# Nanobody variants against an HTH gntR-type domain-containing protein

The target is a bacterial HTH gntR-type domain-containing protein.

Target sequence: MVSESMAASRLIPQRLPAGRLGVAVVAELVDLIVTEQLKEGDLLPPEGVLSEHFGVSRTVLRESVKRLEEKGLVIVSQGRGTQVRAPGYWNMLDPVVLSALIDNDESLGVLDELTIVRASLESAMAGAVAESHTSEELRRLQNALTAMRESEFETDSFRQADVVFHYALMEISGNGLAENIAKHLYKRAVESSRYQGINPPDAVPLTLDEHGAIVDAIARNDVAGAQKAMHDHIHVSWERRRLPDHSPHVRSDGAEESDDQSSE

Starting nanobody, numbered sequentially along the chain: EVQLVESGGGLVQPGGSLTLSCAASGFTAFLSVLAWYRQAPGKKRELVAGVNSIGITEYMDSVKGRFTISRDNAKNSVYLQMNSLRAEDTAVYYCAALILLLSGETELYWGQGTLVTVSS

Structure prediction before any mutation:
């Protein structure tokens, strides 16, 4: 909310420093590319024309185009101009690219794919923790779960405790690359209201049960069980809160999951 | 098809305030400059204020400090807040969109106009 309080003090857009102008230009062009308003194979307008259009110097625009090239969105060919590349070349882990993909995807397909990747990486990390951990590391996970239980009546505290639990597990796994990727994906996703969605009334007790199952499997050194518990948790957590407006199904609040709960 | 629909014009006393709105559709908002022009009786149409997709603004000298242009890229809408209005501000106000095509050419589109009358 800090940006809102600053905006409240200013009614007239101010001229931005050159560095901020370049960031803004990059953000706009990324949006055009990911929404296919600039299609694969398209040539960008000449840099002189673009610089005049945006009201920025040619130097600022040239640097912005170079940033697009570094993100894999365009290729610069001497004498042929700047061409939009196929999505297979895009650095989808780049923060600007990933945020634009999430923010512009009305079908939630990007978030569905993100969930699959997240589940795979965190499942592998949960398995690694189940295979090998110290008593102190297990205690750290148990303490994080206790903190979640103690936060069950306050939504922001519960979400923060949930992050602490997942980050602790990732750190204990010892897989720094998987940890870095998973944290990055999560950070970009939670900035989107589409990812937050709407949790049904029973989401908290279900989430606590799911985390308990993960810790229990880890405590038993059950590698396959920990992998499955984490995998299922991430998938069902997303399915519970996924917004109906982005899925063409009836506005049911989790009646199927309530039936599943009662039959257990 | 490009469409620009203005609203918010009317009669106001000198020193008063008025907000003009323009809803734009039918084009790629990110490659556009949105602007307000005005035309008083017997005078040429003149640029009042403009704003591009990254928030850079331009104002004619006589309205600086009194008028504020803003845009909402998500709604593809542009607004003109007019304060401290004077009789000289009486005119038909037009919303305009300057659209950059991939060819490098530009196209200029106009709304129908909304009348602002500043009269005691």
């Amino acid at each position: 909310m800090v940006s809102e309080s600053m905006a409240a003090s200013r009614l007239i857009p101010q001229r931005l420093p050159a560095g901020r102008l370049g960031v803004a230009v990059v953000a706009e062009l990324v949006d055009l590319i990911v929404t296919e308003q600039l299609k694969e194979g398209d040539l960008l307008p000449p840099e002189g024309v673009l610089s005049e259009h945006f009201g920025v110097s040619r130097t600022v625009l040239r640097e912005s185009v170079k940033r697009l090239e570094e993100k894999g969105l365009v290729i610069v060919s001497q004498g042929r101009g700047t061409q939009v590349r196929a999505p297979g070349y895009w650095n989808m882990l780049d923060p600007v690219v990933l945020s634009a993909l999430i923010d512009n995807d009305e079908s939630l397909g990007v978030l569905d794919e993100l969930t699959i990747v997240r589940a795979s990486l965190e499942s592998a990390m949960a398995g690694a923790v189940a295979e090998s951990h110290t008593s102190e590391e297990l205690r750290r996970l148990q303490n994080a779960l206790t903190a979640m239980r103690e936060s069950e009546f306050e939504t922001d505290s519960f979400r923060q405790a949930d992050v602490v639990f997942h980050y602790a597990l990732m750190e204990i796994s010892g897989n720094g690359l998987a940890e870095n990727i998973a944290k990055h994906l999560y950070k970009r996703a939670v900035e989107s209201s589409r990812y937050q969605g709407i949790n049904p009334p029973d989401a908290v007790p279900l989430t606590l049960d799911e985390h308990g199952a993960i810790v229990d499997a880890i405590a038993r050194n059950d590698v396959a069980g920990a992998q499955k518990a984490m995998h299922d948790h991430i998938h069902v957590s997303w399915e519970r809160r996924r917004l109906p407006d982005h899925s063409p199904h009836v506005r049911s609040d989790g009646a199927e999951e309530s039936d599943d709960q009662s039959s257990e | 098809e490009v469409q620009l629909v203005e609203s918010g014009g009317g009669l106001v006393q000198p020193g008063g305030s008025l907000t003009l709105s323009c809803a734009a559709s039918g084009f790629t908002a990110f490659l556009s400059v949105l602007a307000w022009y005005r035309q008083a009786p017997g005078k040429k149409r003149e640029l009042v204020a403009g704003v591009n997709s990254i928030g850079i603004t331009e104002y004619m000298d006589s309205v600086k400090g009194r008028f504020t242009i803003s845009r909402d890229n998500a709604k593809n809408s542009v607004y003109l807040q007019m304060n401290s209005l004077r009789a000289e501000d009486t005119a038909v106000y037009y919303c305009a969109a300057l659209i950059l095509l991939l060819s490098g050419e530009t196209e200029l589109y106009w709304g129908q106009g909304t009348l602002v009358t500043v009269s005691s």

Every structure and binding outcome described here comes from prediction, and none has been measured.

## I to E at position 56

If I56 becomes E, the working design, at this point the starting nanobody, is predicted to remain by far the better binder. I56, in CDR2, lightly brushes target L21 and F54. The candidate has no reliable bound model, but a carboxylate probably pays a price for shedding water beside these nonpolar side chains. I56 stays.

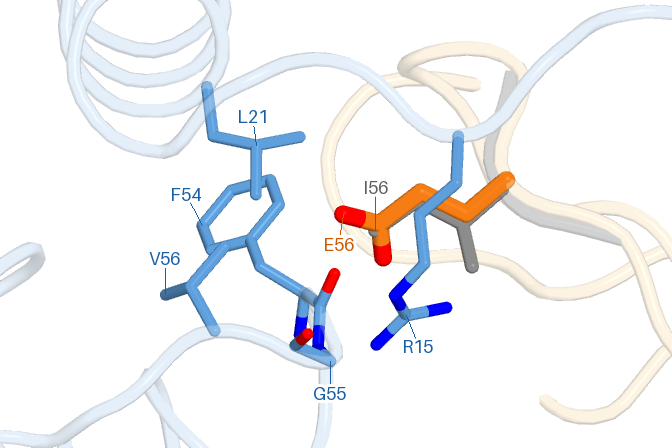
I to E at position 56, overlaid on the earlier pose, with the old side chain gray, the new one orange and target residues, including L21 and F54, blue. Here and below, any dashes link polar atoms that lie close in one sampled model; the discussion ignores those that don't recur across predictions.

## G to V at position 104

With G to V at position 104, recognition of the target is predicted to be much poorer. G104, in CDR3, grazes target P45 and V49, whereas the valine candidate cannot be placed with confidence. A branched side chain may crowd this spot or restrict a backbone shape that glycine allows. The mutation is dropped.

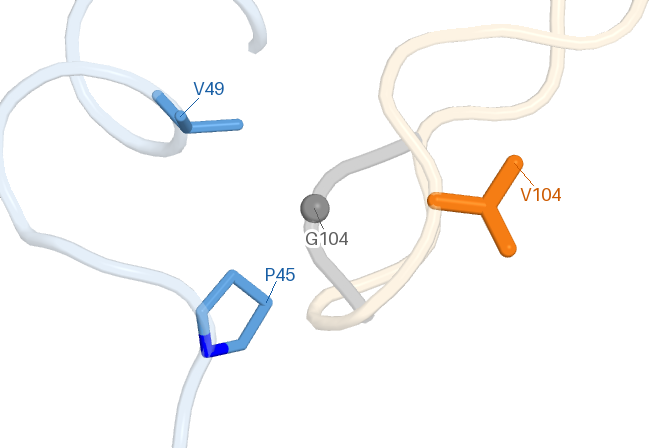
G to V at position 104, overlaid on the earlier pose beside target P45 and V49.

## I to V at position 54

Engagement of the target is expected to wane with I to V at position 54. I54, in CDR2, rests against target A24, E28 and F54, all in helices. Valine's contacts are uncertain, but being one carbon smaller, it may fill this largely nonpolar patch less completely. The working design keeps I54.

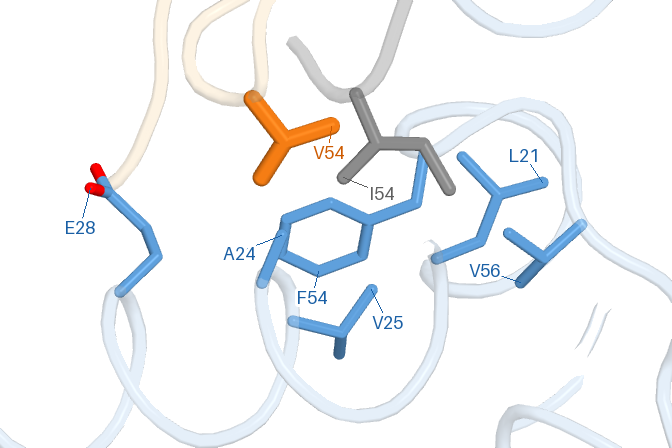
I to V at position 54, with target A24, V25, E28 and F54.

## I to T at position 54

After I to T at position 54, the modelled interface is plausibly far less stable, and the candidate is set aside. No dependable pose shows what replaces the packing against target A24, E28 and F54. Threonine resembles valine in shape but carries a hydroxyl, so its larger loss suggests that polarity adds to the cost of shortening.

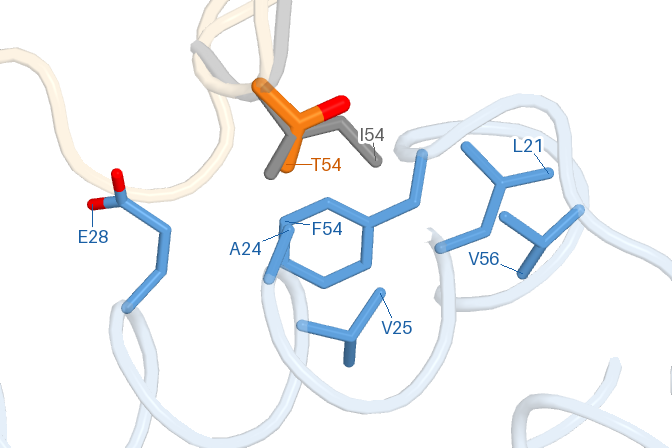
I to T at position 54, overlaid on the earlier pose near target A24, E28 and F54.

## F to T at position 30

If F30 becomes T, the candidate is predicted roughly to match the working design as a binder. F30, in CDR1, lies against target L32. With threonine the nanobody shifts, so that T30 meets target Q37 and binder S53 gains contact with target E28. These contacts may offset the lost ring, but with no clear advantage, F30 stays.

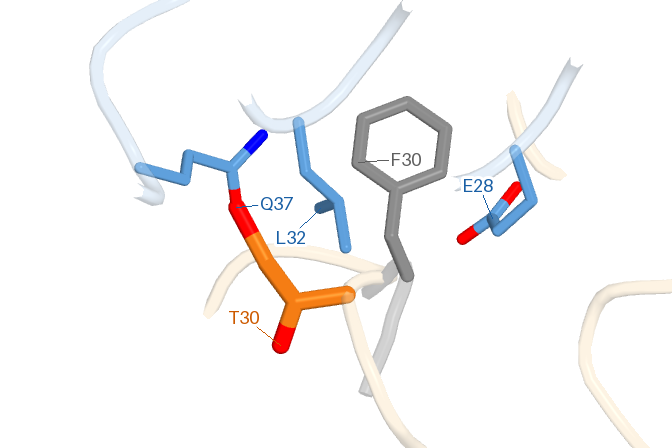
F to T at position 30 near target E28, L32 and Q37, with the old binder overlaid on the new pose.

## L to A at position 100

With L to A at position 100, computed recognition of the target is poorer. L100, in CDR3, leans on target V49 and H53, a helical turn apart. The candidate's placement is uncertain, but a methyl group is probably too short to span that pair. L100 is retained.

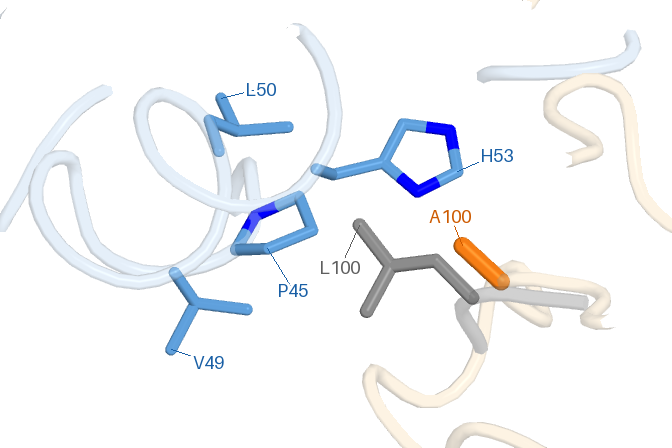
L to A at position 100, overlaid on the earlier pose beside target V49 and H53.

## L to S at position 100

Predicted engagement of the target falls sharply with L to S at position 100, so leucine stays. No trustworthy complex emerges for serine. Like alanine, it presumably loses leucine's reach to target V49 and H53, and its hydroxyl may be a further liability where a hydrocarbon used to sit.

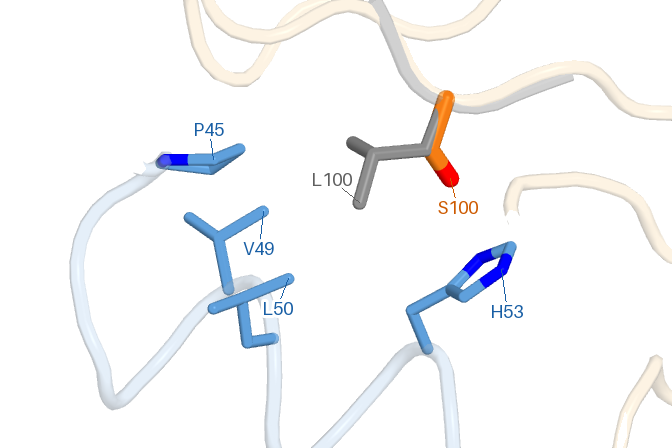
L to S at position 100, overlaid on the earlier pose near target V49, L50 and H53.

## I to K at position 54

The interface after I to K at position 54 is expected to be much less stable. Lysine might seem a partner for target E28, which I54 touches, but no reliable pose supports a salt bridge. Together with valine and threonine, it suggests that nonpolar fit against target A24 and F54 matters more than charge pairing. I54 remains.

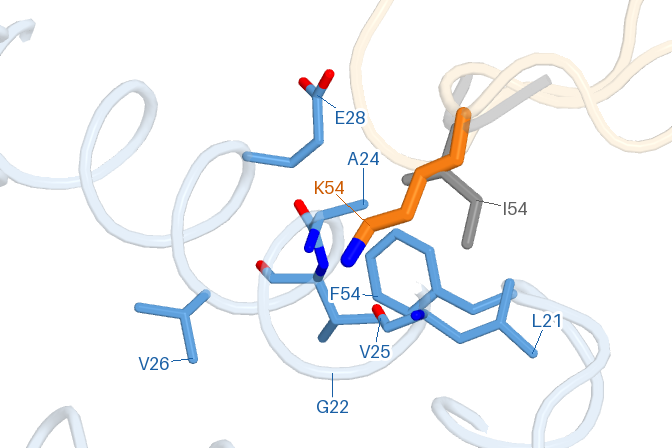
I to K at position 54, overlaid on the earlier pose among target A24, V25, E28 and F54.

## S to L at position 32

If S32 becomes L, the working design is predicted to be much the better binder, and so it stands. S32, in CDR1, forms a hydrogen bond through its backbone to target H53. Leucine's own contacts are unresolved, but its nonpolar bulk may disturb the way the loop sits against that histidine.

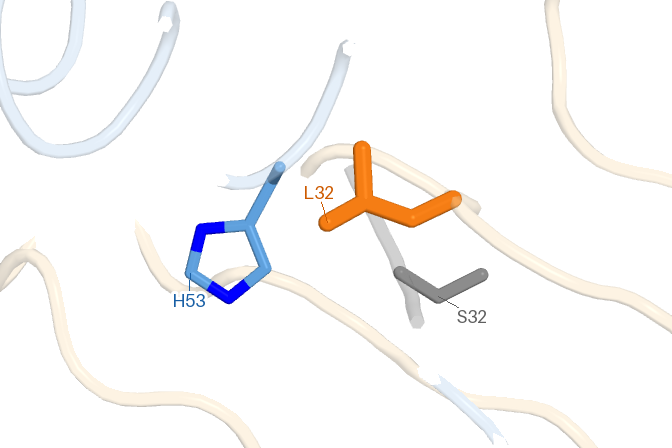
S to L at position 32, beside target H53.

## S to N at position 32

With S to N at position 32, predicted recognition is essentially intact. N32 loses the backbone hydrogen bond and only skims target H53, while binder F30 gains target P45 and L50, and binder S53 gains target E28. A modest polar residue apparently permits a compensating adjustment that leucine does not. The trade is about even, and S32 is kept.

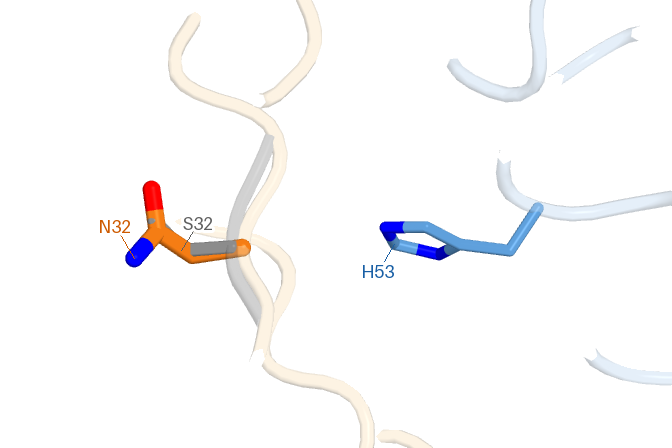
S to N at position 32 beside target H53, with the old binder overlaid on the new pose.

## Y to R at position 59

Engagement of the target is expected to persist almost unchanged with Y to R at position 59. Neither residue at this CDR2 position makes a steady contact with the target, which probably explains why such different chemistry matters so little. Y59 stays.

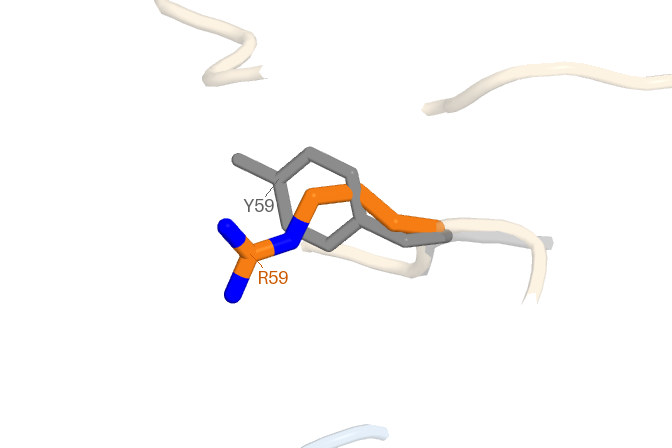
Y to R at position 59, with the old binder overlaid on the new pose and no target residue near enough to draw.

## G to M at position 104

After G to M at position 104, the modelled interface is plausibly less stable. Glycine's glancing approach to target P45 and V49 may leave little room for a side chain, although the candidate yields no dependable pose to show this. Methionine costs less than valine, perhaps because an unbranched chain can bend away. G104 is retained.

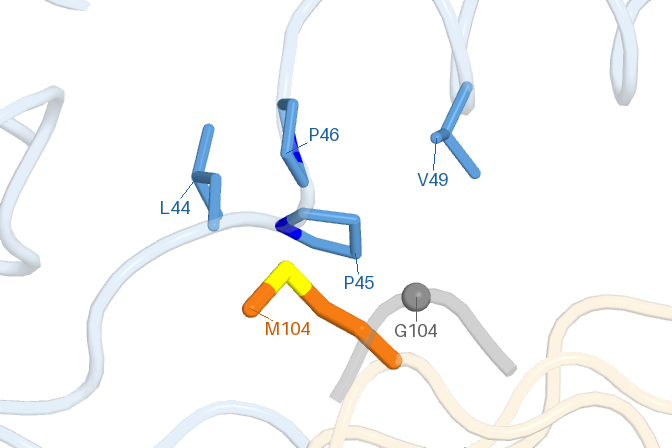
G to M at position 104, overlaid on the earlier pose near target P45, P46 and V49.

## L to F at position 100

If L100 becomes F, the working design is expected to bind far better than the candidate, so leucine is kept. The ring cannot be confidently located, and may be too broad or rigid for leucine's place against target V49 and H53. Since alanine and serine also lose, this position seems to select for size and shape as well as nonpolar character.

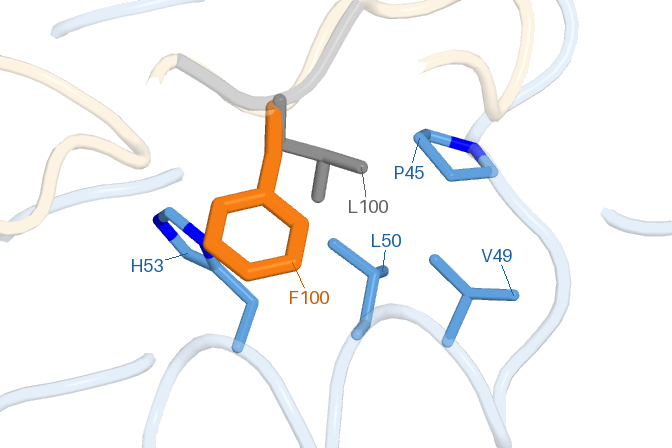
L to F at position 100, overlaid on the earlier pose near target P45, V49, L50 and H53.

## V to I at position 33

With V to I at position 33, recognition of the target is predicted to be better. V33, in CDR1, only just reaches target H53, whereas I33 settles against both H53 and target L11. The extra carbon appears to close a gap, linking two parts of the target that lie far apart in sequence. This candidate becomes the working design.

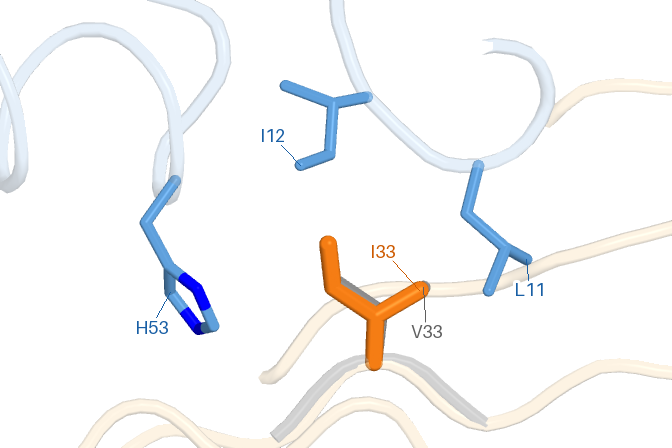
V to I at position 33 near target L11, I12 and H53, with the old binder overlaid on the new pose.

## L to Y at position 102

Computed engagement of the target weakens with L to Y at position 102. In the working design, which now carries I33, CDR3 residue L102 lies against L38 and D42 in a target loop. The candidate has no reliable bound model, but a larger, hydroxyl-tipped ring may fit that loop less comfortably. L102 stays.

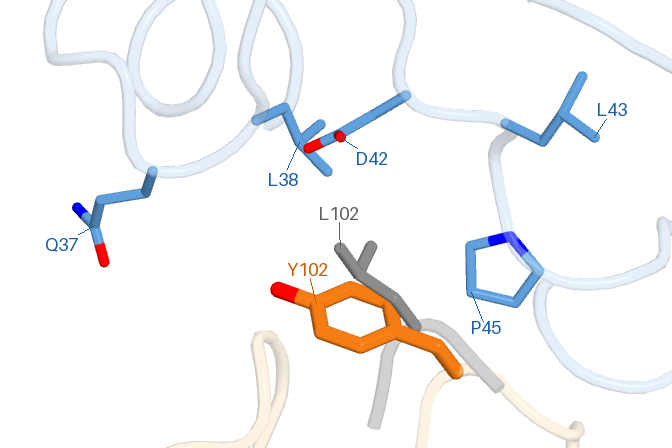
L to Y at position 102, overlaid on the earlier pose near target L38, D42 and P45.

## E to N at position 58

After E to N at position 58, the modelled interface is plausibly more stable. E58, in CDR2, has no steady partner on the target, and N58 merely brushes target L11. So faint a contact does not explain the gain, though removing a charge near a nonpolar surface may help. N58 joins I33 in the working design.

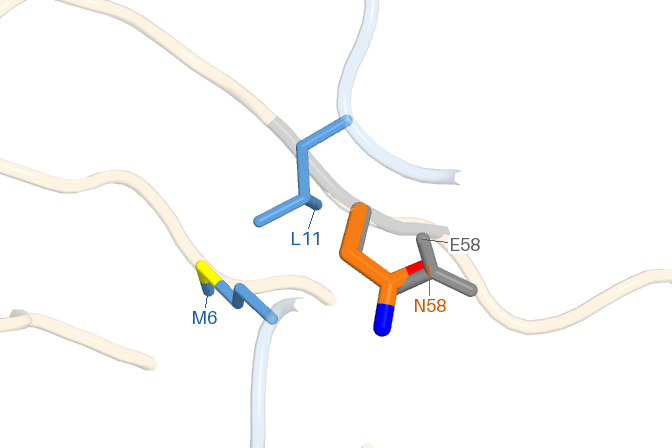
E to N at position 58 near target M6 and L11, with the old binder overlaid on the new pose.

## L to E at position 108

If L108 becomes E, the candidate is predicted to outperform the working design as a binder. L108, in CDR3, scarcely meets target E4, whereas E108 lies along target S5 and M6 and hydrogen bonds to the M6 backbone. Binder Y37, L98 and W110 also gain contacts with target L11, A7 and M6, respectively. A carboxylate can accept a hydrogen bond from a backbone amide, which may hold the target's N-terminal segment against these nonpolar residues. The mutation is carried forward.

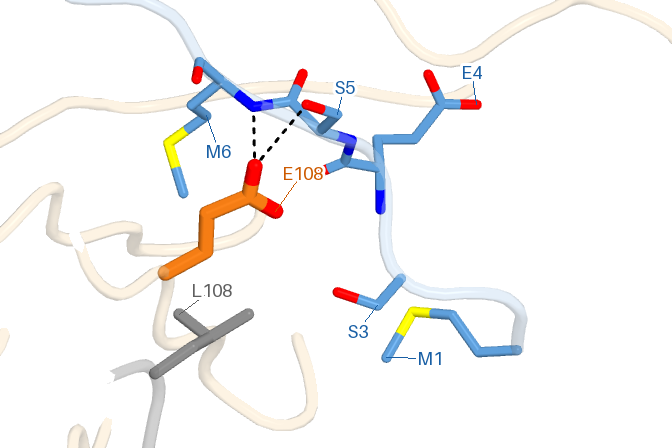
L to E at position 108, beside target E4, S5 and M6.

## The design with I33, N58 and E108

The best design of the series combines V to I at position 33, E to N at position 58 and L to E at position 108. It is predicted to bind far better than the starting nanobody, and its interface is modelled with moderate confidence.

Final sequence: EVQLVESGGGLVQPGGSLTLSCAASGFTAFLSILAWYRQAPGKKRELVAGVNSIGITNYMDSVKGRFTISRDNAKNSVYLQMNSLRAEDTAVYYCAALILLLSGETEEYWGQGTLVTVSS

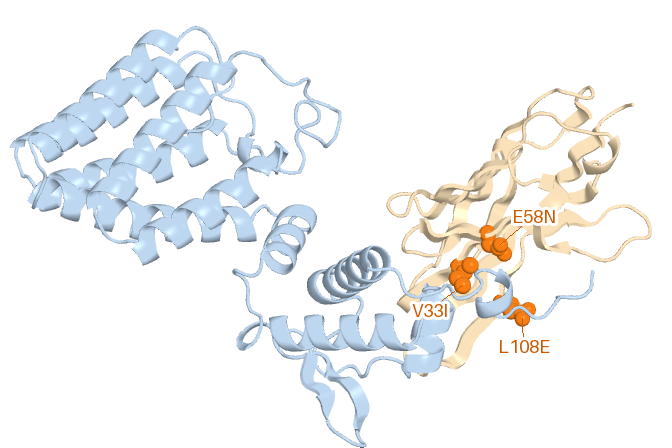
The whole final complex, with the target pale blue, the binder pale orange and the side chains that differ from the start shown as orange spheres.

## What the target asks of a binder

The predictions favor a closely fitted nonpolar surface around target H53 and F54. Binder I54 covers target A24, E28 and F54, binder L100 spans target V49 and H53, and binder I33 links target H53 to L11. Among the residues compared, isoleucine does best at positions 33 and 54, and leucine at 100 and 102. Binder F30 and L31 extend this surface over target L32, although position 30 also accepts threonine and L31 is untested.

Along the target's N-terminal segment, the predictions favor polar side chains that can pair with the backbone. In the final model, binder E108 hydrogen bonds to the backbone of target M6, and binder N58 to that of target L11. Around them, binder L98 and framework residues Y37, L47 and W110 together cover target M6 and L11.

The changes to avoid are those that appear to spoil a close fit: a shorter, polar or charged residue at binder position 54, glutamate at 56, a small or aromatic residue at 100, tyrosine at 102 and leucine at 32. Position 59 tolerates arginine without benefit. Where the binder's loops pass close to the target, the predictions favor a small polar residue at 32 and glycine at 104.